Target, a heavy metal-associated domain-containing protein from Staphylococcus: MSEQKVKLMEEEMNVYRVQGFTCANCAGKFEKNVKKIPGVQDAKVNCGASKIDVYGNASVEELEKAGAFENLKVSPEKLANQTIQRVKDDT

Starting design, a 92-residue minibinder: SPPPPASEEEIENAKELAKMADDEIDDIRKKGNMSVAELREVYANYKRMFDGHIAKGVDINVEYNGKKYPFKQAKKITLKDIEDLIKAAEAR

Predicted complex (target, then binder):
Amino acid sequence: MSEQKVKLMEEEMNVYRVQGFTCANCAGKFEKNVKKIPGVQDAKVNCGASKIDVYGNASVEELEKAGAFENLKVSPEKLANQTIQRVKDDT
Amino acid sequence: SPPPPASEEEIENAKELAKMADDEIDDIRKKGNMSVAELREVYANYKRMFDGHIAKGVDINVEYNGKKYPFKQAKKITLKDIEDLIKAAEAR
Repeated sequence: MSEQKVKLMEEEMNVYRVQGFTCANCAGKFEKNVKKIPGVQDAKVNCGASKIDVYGNASVEELEKAGAFENLKVSPEKLANQTIQRVKDDT
Repeated sequence: SPPPPASEEEIENAKELAKMADDEIDDIRKKGNMSVAELREVYANYKRMFDGHIAKGVDINVEYNGKKYPFKQAKKITLKDIEDLIKAAEAR
């Protein structure tokens, strides 16, 4: 039972870089705010690595709103569902 | 300026820091895929955050890896664990 749930979460995991963490409380609050985003099943902050693992779907805009209290900057690092053509988009 | 005694909120934040470090280091060990540069960032970030709490007067026992330690000792153990990960990555 828990094996099936773990596999689903890993397949939907998206990794984002998060810059601006100054303390664990801020990281914990950010994680809590991200869990409230519709479409997010779970989230795990990796404060030391400046990353958050998001299980489910959230836009960068939604993630930055979740971190606005500390002015966190969020960018994608590894998305579970991506294509090479769309990743090469200029910015 | 000398810090006032640590507040209940500061103490809770410090306990959360130790828990986050423990969890993150365990995850790094399981995956084994972080570069030296990434691990050095992990080291620097945790050192800064532990030092911040110490400067604010945190001097409590926290749980790390299933054991309780004085906060300053938890800092030393945490940084040593990350340093060991760095050394392992450098040896590859």

The site on the target combines a helical patch (Ala24, Asn25, Ala27), a loop running through Cys47, Gly48 and Ala49, and strand residues including Arg17, Asn46, Ser50 and Lys51. The binder's first helix lies against the helical patch and reaches the loop, while its second helix meets the loop and the strands. All structures here are models, and every effect on binding is predicted from them rather than measured.

## Mutant 1: E24F

E24F underperforms the starting design in silico by a wide margin. Glu24, on the binder's first helix, rests against the target's Asn46 and Gly48 and hydrogen bonds to the backbone of Cys47, Gly48 and Ala49. Phenylalanine cannot make those bonds, which may be why the mutant has no reliably modelled binding position.

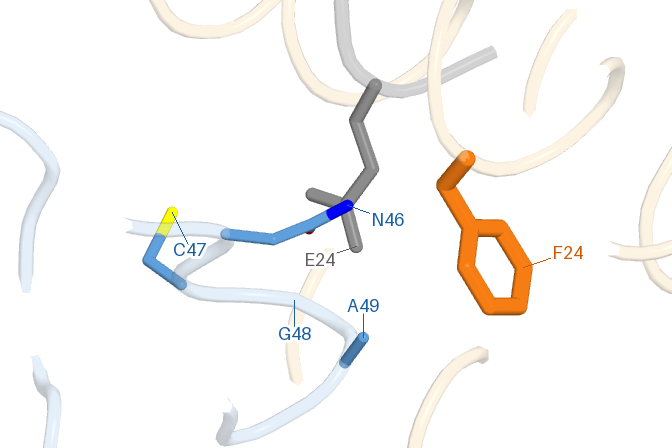
E24F beside the target's Asn46 to Ala49, with the old side chain gray, the new one orange and target residues blue. Each close-up shows one of several predicted models, with close polar atoms joined by dashes; the text follows the consensus of the predictions, so the two can differ.

## Mutant 2: V42I

V42I underperforms in silico. On the binder's second helix, isoleucine covers the target's Gly48 and Ala49 just as valine does. However, binder Glu41 loses its hydrogen bond to target Ser50, and binder Met49 leaves target Thr22. The extra methyl group may be enough to nudge the helix.

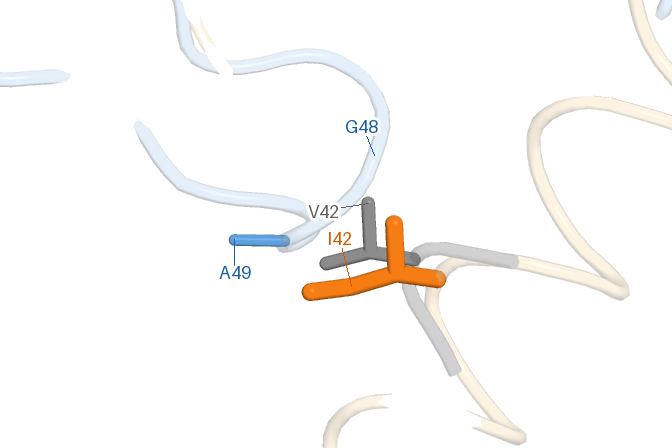
V42I with the target's Gly48 and Ala49.

## Mutant 3: D27P

With D27P, the mutant underperforms in silico. Neither residue at this first-helix position keeps a lasting contact with the target, and binder Tyr46 even gains one with target Cys47. The likely cost is internal, since proline lacks the backbone NH that a helix needs.

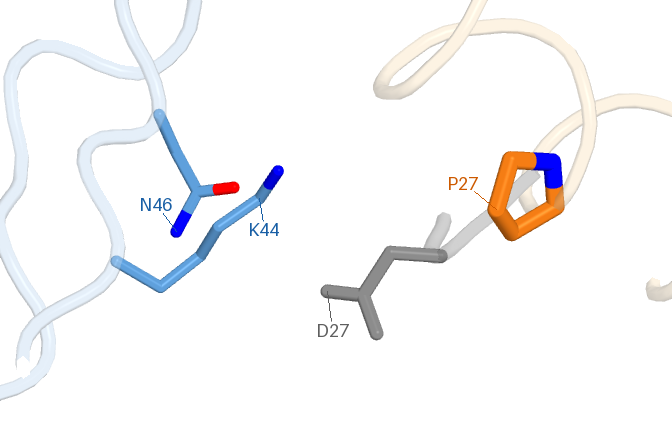
D27P with the target's Lys44 and Asn46.

## Mutant 4: E16L

E16L outperforms the starting design in silico. Glu16, on the binder's first helix, only grazes the target's Ala24, whereas leucine settles against both Ala24 and Asn25. A nonpolar side chain is probably a better cover for the alanine methyl group than a carboxylate is. This mutant becomes the working design.

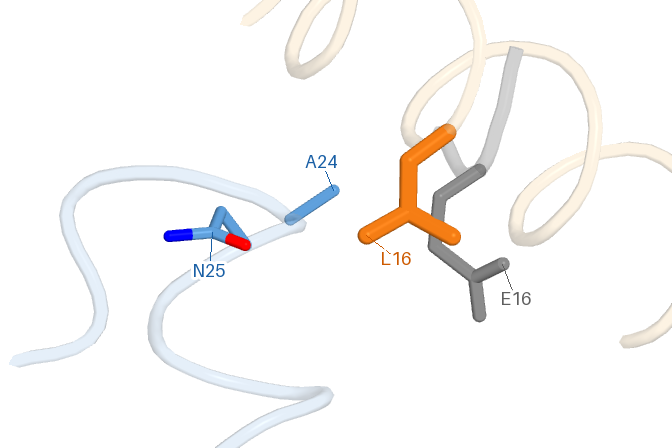
E16L with the target's Ala24 and Asn25.

## Mutant 5: E24F

Repeated alongside Leu16, E24F underperforms the working design badly in silico. This time the ring can be placed, against the target's Asn46 and Ala49, but glutamate's bonds to the loop backbone are gone. Binder Asn45 also loses its hydrogen bond to target Ser50. A new one from binder Tyr46 to target Asn46 apparently cannot compensate.

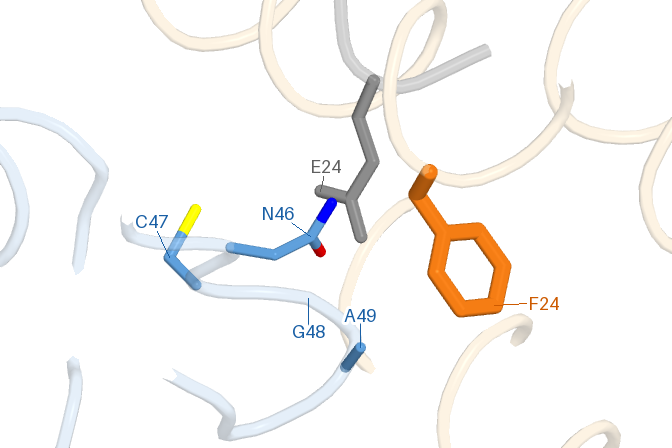
E24F with the target's Asn46, Cys47, Gly48 and Ala49.

## Mutant 6: E63T

E63T ties with the working design in silico. The position lies on a binder strand, where neither residue engages the target. A salt bridge appears elsewhere, between binder Lys31 and target Asp53, without a net benefit. Glu63 stays.

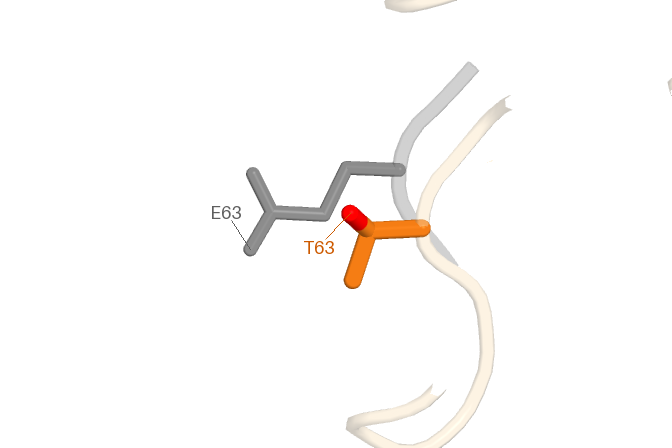
E63T, with no target residue near enough to draw.

## Mutant 7: K31R

The K31R mutant underperforms in silico. Lys31, on the binder's first helix, just brushes the target's Asp53, and arginine holds no persistent contact at all. The charge is unchanged and the lost contact is marginal, so the interface offers little explanation.

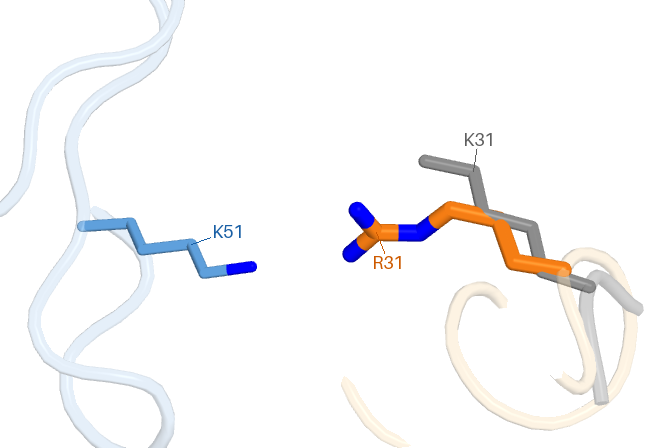
K31R with the target's Lys51, the old binder overlaid on the new pose.

## Mutant 8: H53L

H53L outperforms the working design in silico. Neither residue at this second-helix position makes sustained contact with the target, and the gains appear on the first helix. The backbone of binder Glu9 now hydrogen bonds to target Asn25, and binder Asn13 to the backbone of target Ala24 and Asn25. Leucine may improve the binder's own packing and so seat that helix better. The working design now carries E16L and H53L.

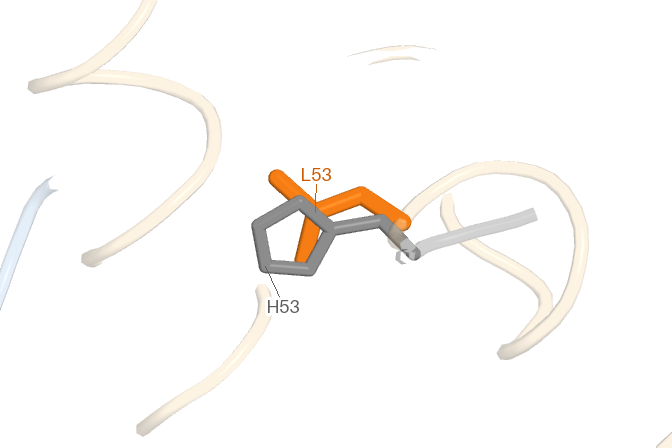
H53L, with no target residue close enough to show.

## Mutant 9: D23E

D23E makes no real difference in silico. Asp23, on the binder's first helix, hardly reaches the target's Lys44, while the longer glutamate lies against it and forms a salt bridge. Meanwhile, binder Asn45 loses its bond to target Ser50. The changes may cancel, or an exposed ion pair may simply be worth little. Asp23 stays.

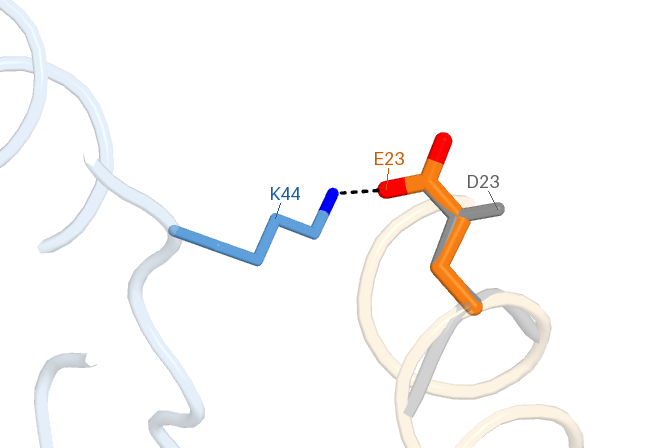
D23E with the target's Lys44.

## Mutant 10: V42K

V42K underperforms heavily in silico. The binder's valine fits against the target's Gly48 and Ala49, but with lysine the complex cannot be modelled with confidence. A long, charged side chain plausibly has neither room nor a partner on that small nonpolar surface.

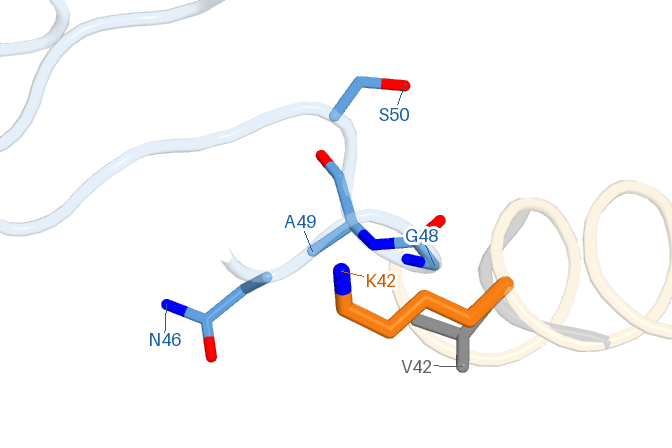
V42K overlaid on the earlier design's pose, with the target's Asn46, Gly48, Ala49 and Ser50.

## Mutant 11: M20R

In silico, M20R underperforms the working design. Met20, on the binder's first helix, spans the target's Ala24, Ala27, Val45 and Cys47. Arginine keeps the alanines and adds a salt bridge to Glu31 and a hydrogen bond to the Val45 backbone, but gives up the packing against Val45 and Cys47. Binder Leu16 and Tyr46 also lose touch with target Ala24 and Cys47, respectively. Nonpolar coverage seems to matter more than the new polar bonds.

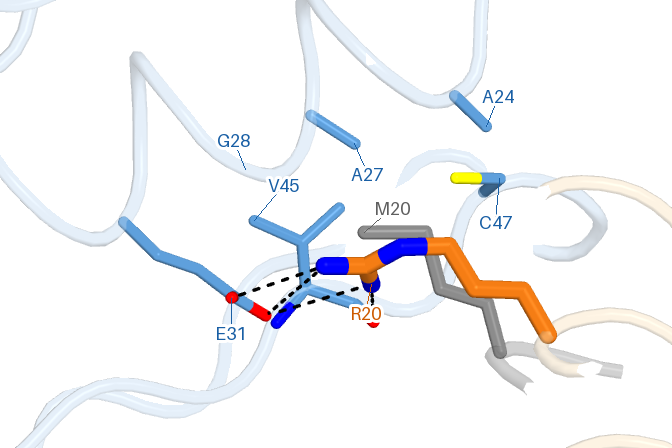
M20R with the target's Ala24, Ala27, Glu31, Val45 and Cys47.

## Mutant 12: L17F

The substitution L17F underperforms by a long way in silico. Both side chains reach the target's Ala24 from the first helix, but with phenylalanine, binder Glu9 and Asn13 lose their hydrogen bonds to the Ala24 and Asn25 patch. The bulkier ring may lever that stretch of helix away.

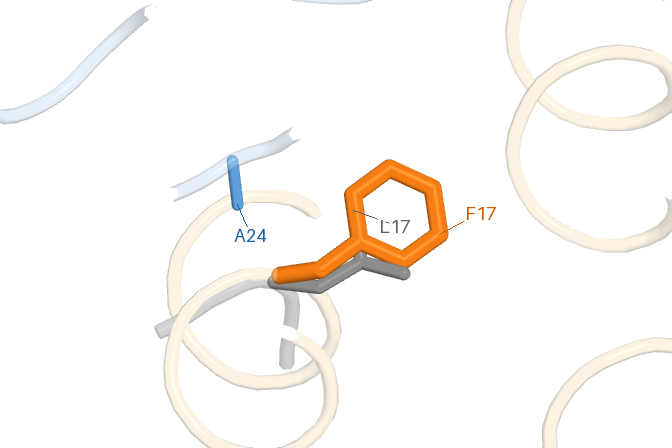
L17F with the target's Ala24.

## Mutant 13: E24S

E24S sharply underperforms in silico. Serine hydrogen bonds to the target's Asn46 but appears too short to replace glutamate along the loop backbone. Binder Tyr46 gains a bond to the target's Gly48 backbone, yet binder Glu41 and Asn45 both release target Ser50, and binder Met49 leaves target Cys23. Polarity alone does not seem sufficient at position 24.

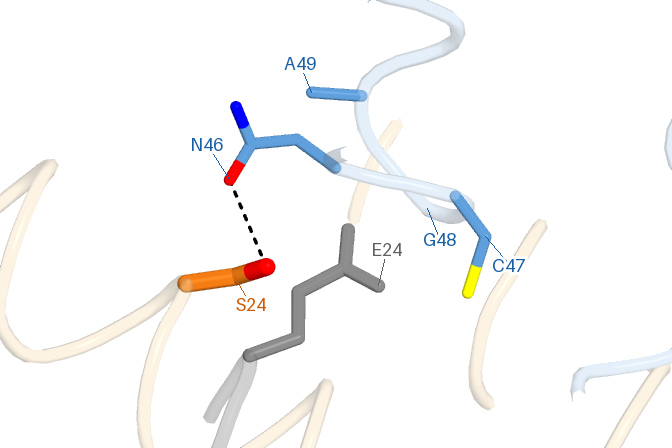
E24S with the target's Asn46 to Ala49.

## Mutant 14: M49N

M49N underperforms in silico. From the binder's second helix, Met49 lies against the target's Cys23 and Cys47, whereas asparagine only skims Thr22 and Cys23. Binder Met20 also loses target Val45, and binder Glu41 its bond to target Ser50. The cysteines probably suit a long, nonpolar thioether better than a short amide.

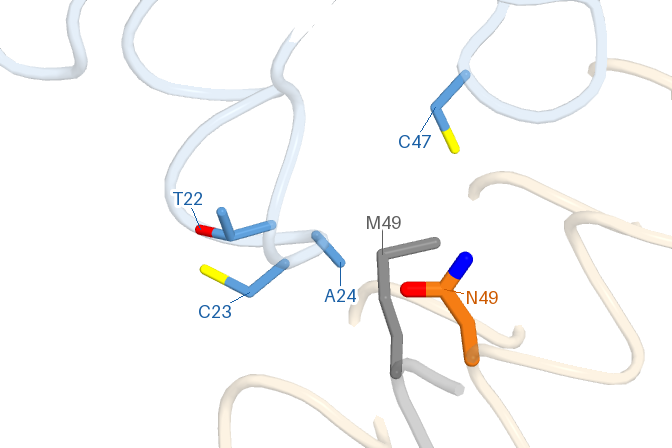
M49N with the target's Thr22, Cys23, Ala24 and Cys47.

## Mutant 15: M20F

M20F comes out level with the working design in silico. Phenylalanine retains methionine's contacts with the target's Ala24, Ala27, Val45 and Cys47, and extends to Gly28. This patch seems to accept either large hydrophobic shape, with no reward for the extra reach. Met20 stays.

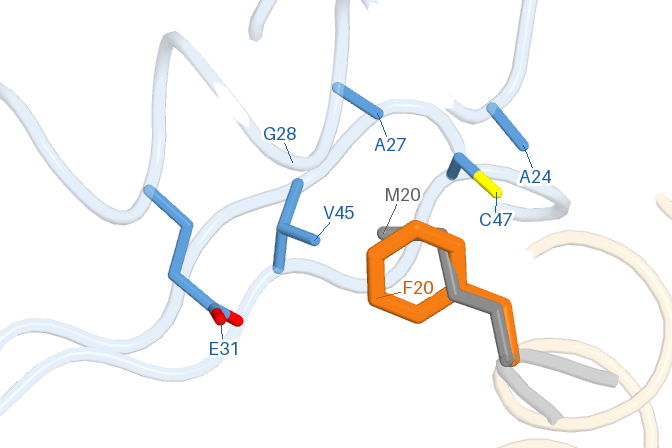
M20F with the target's Ala24, Ala27, Gly28, Val45 and Cys47.

## Mutant 16: V42H

With V42H, the design underperforms severely in silico. Histidine still meets the target's Gly48 and Ala49, but binder Glu24 loses its packing against Gly48 and its bond to the Ala49 backbone, and binder Met20 loses target Val45. Taken with isoleucine and lysine, this suggests that position 42 has little room for anything larger than valine.

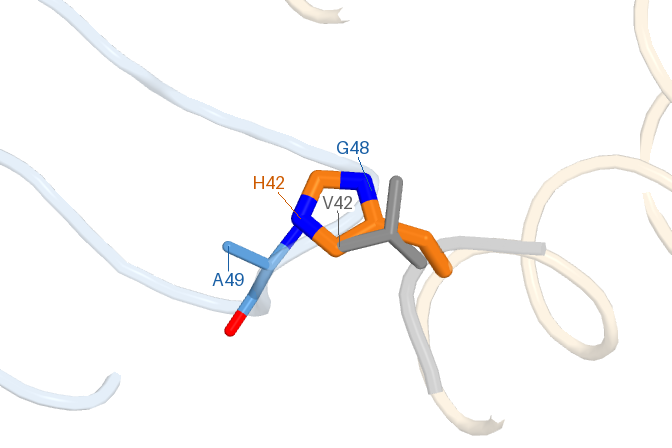
V42H with the target's Gly48 and Ala49.

## Mutant 17: A37E

A37E is neutral in silico. Neither alanine nor glutamate at this second-helix position holds on to the target, so the added charge presumably sits in solvent. The working design keeps Ala37.

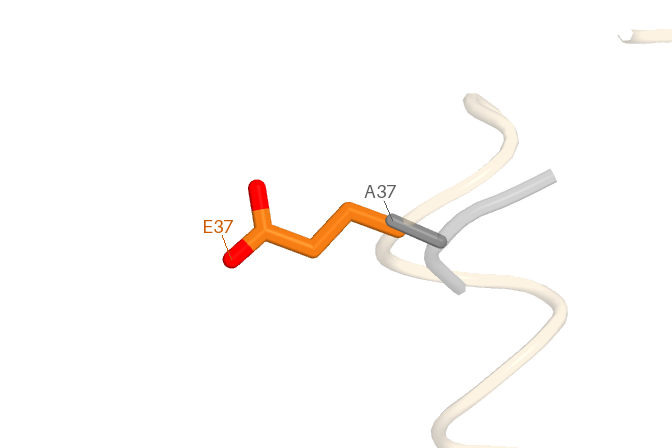
A37E, with no target residue within drawing range.

## Mutant 18: M20E

M20E underperforms by a large margin in silico. Glutamate makes only glancing contact with the target's Ala24, Val45 and Cys47, which methionine covers, and misses Ala27. Binder Leu16 gains contact with target Asn25, but the hydrogen bonds from binder Glu9 and Asn13 disappear. As with arginine, a charge seems poorly suited to this nonpolar patch, and glutamate finds no salt bridge to soften the cost.

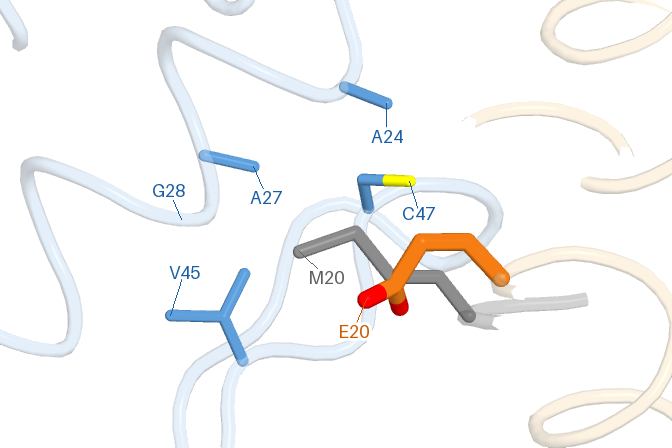
M20E with the target's Ala24, Ala27, Gly28, Val45 and Cys47.

## Mutant 19: E38A

E38A matches the working design in silico. Glu38, on the binder's second helix, forms a salt bridge with the target's Lys51 but also sits near the like-charged Glu77. Alanine removes both the attraction and the repulsion, which may roughly balance. The substitution is not kept.

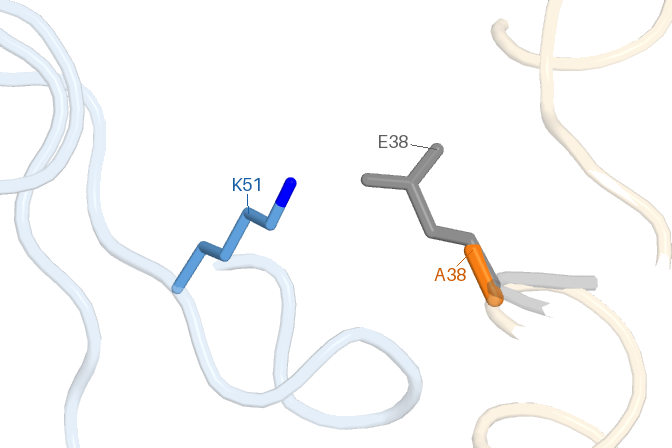
E38A with the target's Lys51.

## The final design

The best design overall is mutant 8, carrying E16L and H53L. It outperforms the starting design by a wide margin in silico, and its interface is modelled with confidence.

Final sequence: SPPPPASEEEIENAKLLAKMADDEIDDIRKKGNMSVAELREVYANYKRMFDGLIAKGVDINVEYNGKKYPFKQAKKITLKDIEDLIKAAEAR

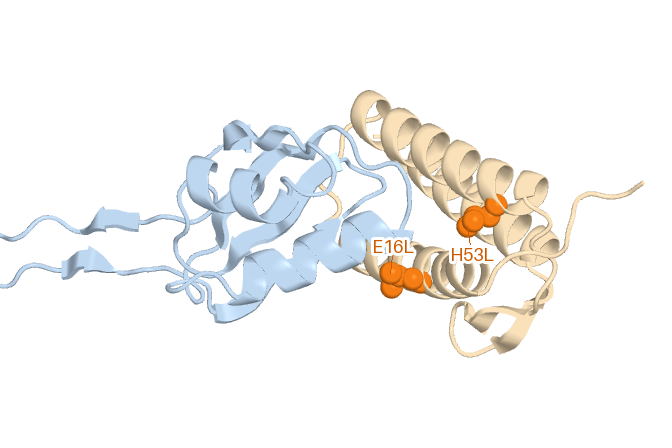
The final complex, with the target pale blue, the binder pale orange and the substituted side chains as orange spheres.

## What this target wants

At the target's Cys47 to Ala49 loop, the predictions favor a glutamate at binder position 24 to bond with the backbone, and a compact valine at 42. Binder Asn45 and Tyr46 also line this loop, and Glu41 and Asn45 reach target Ser50, though none of these was substituted.

Around the target's Ala24 and cysteines, they favor nonpolar side chains: leucine at binder positions 16 and 17, methionine or phenylalanine at 20, and methionine at 49. Leucine at 53 appears to help indirectly, coming with hydrogen bonds from binder Glu9 and Asn13 to the target's helical patch.

The predictions argue against replacing the binder's Glu24 with a ring or a short polar group, adding bulk at 17 or 42, and placing a charge at 20, a short amide at 49, proline at 27 or arginine at 31. Gaining a peripheral salt bridge at 23 or losing one at 38 changes predicted binding little, so close nonpolar fit and bonds to the target's backbone are the features to preserve.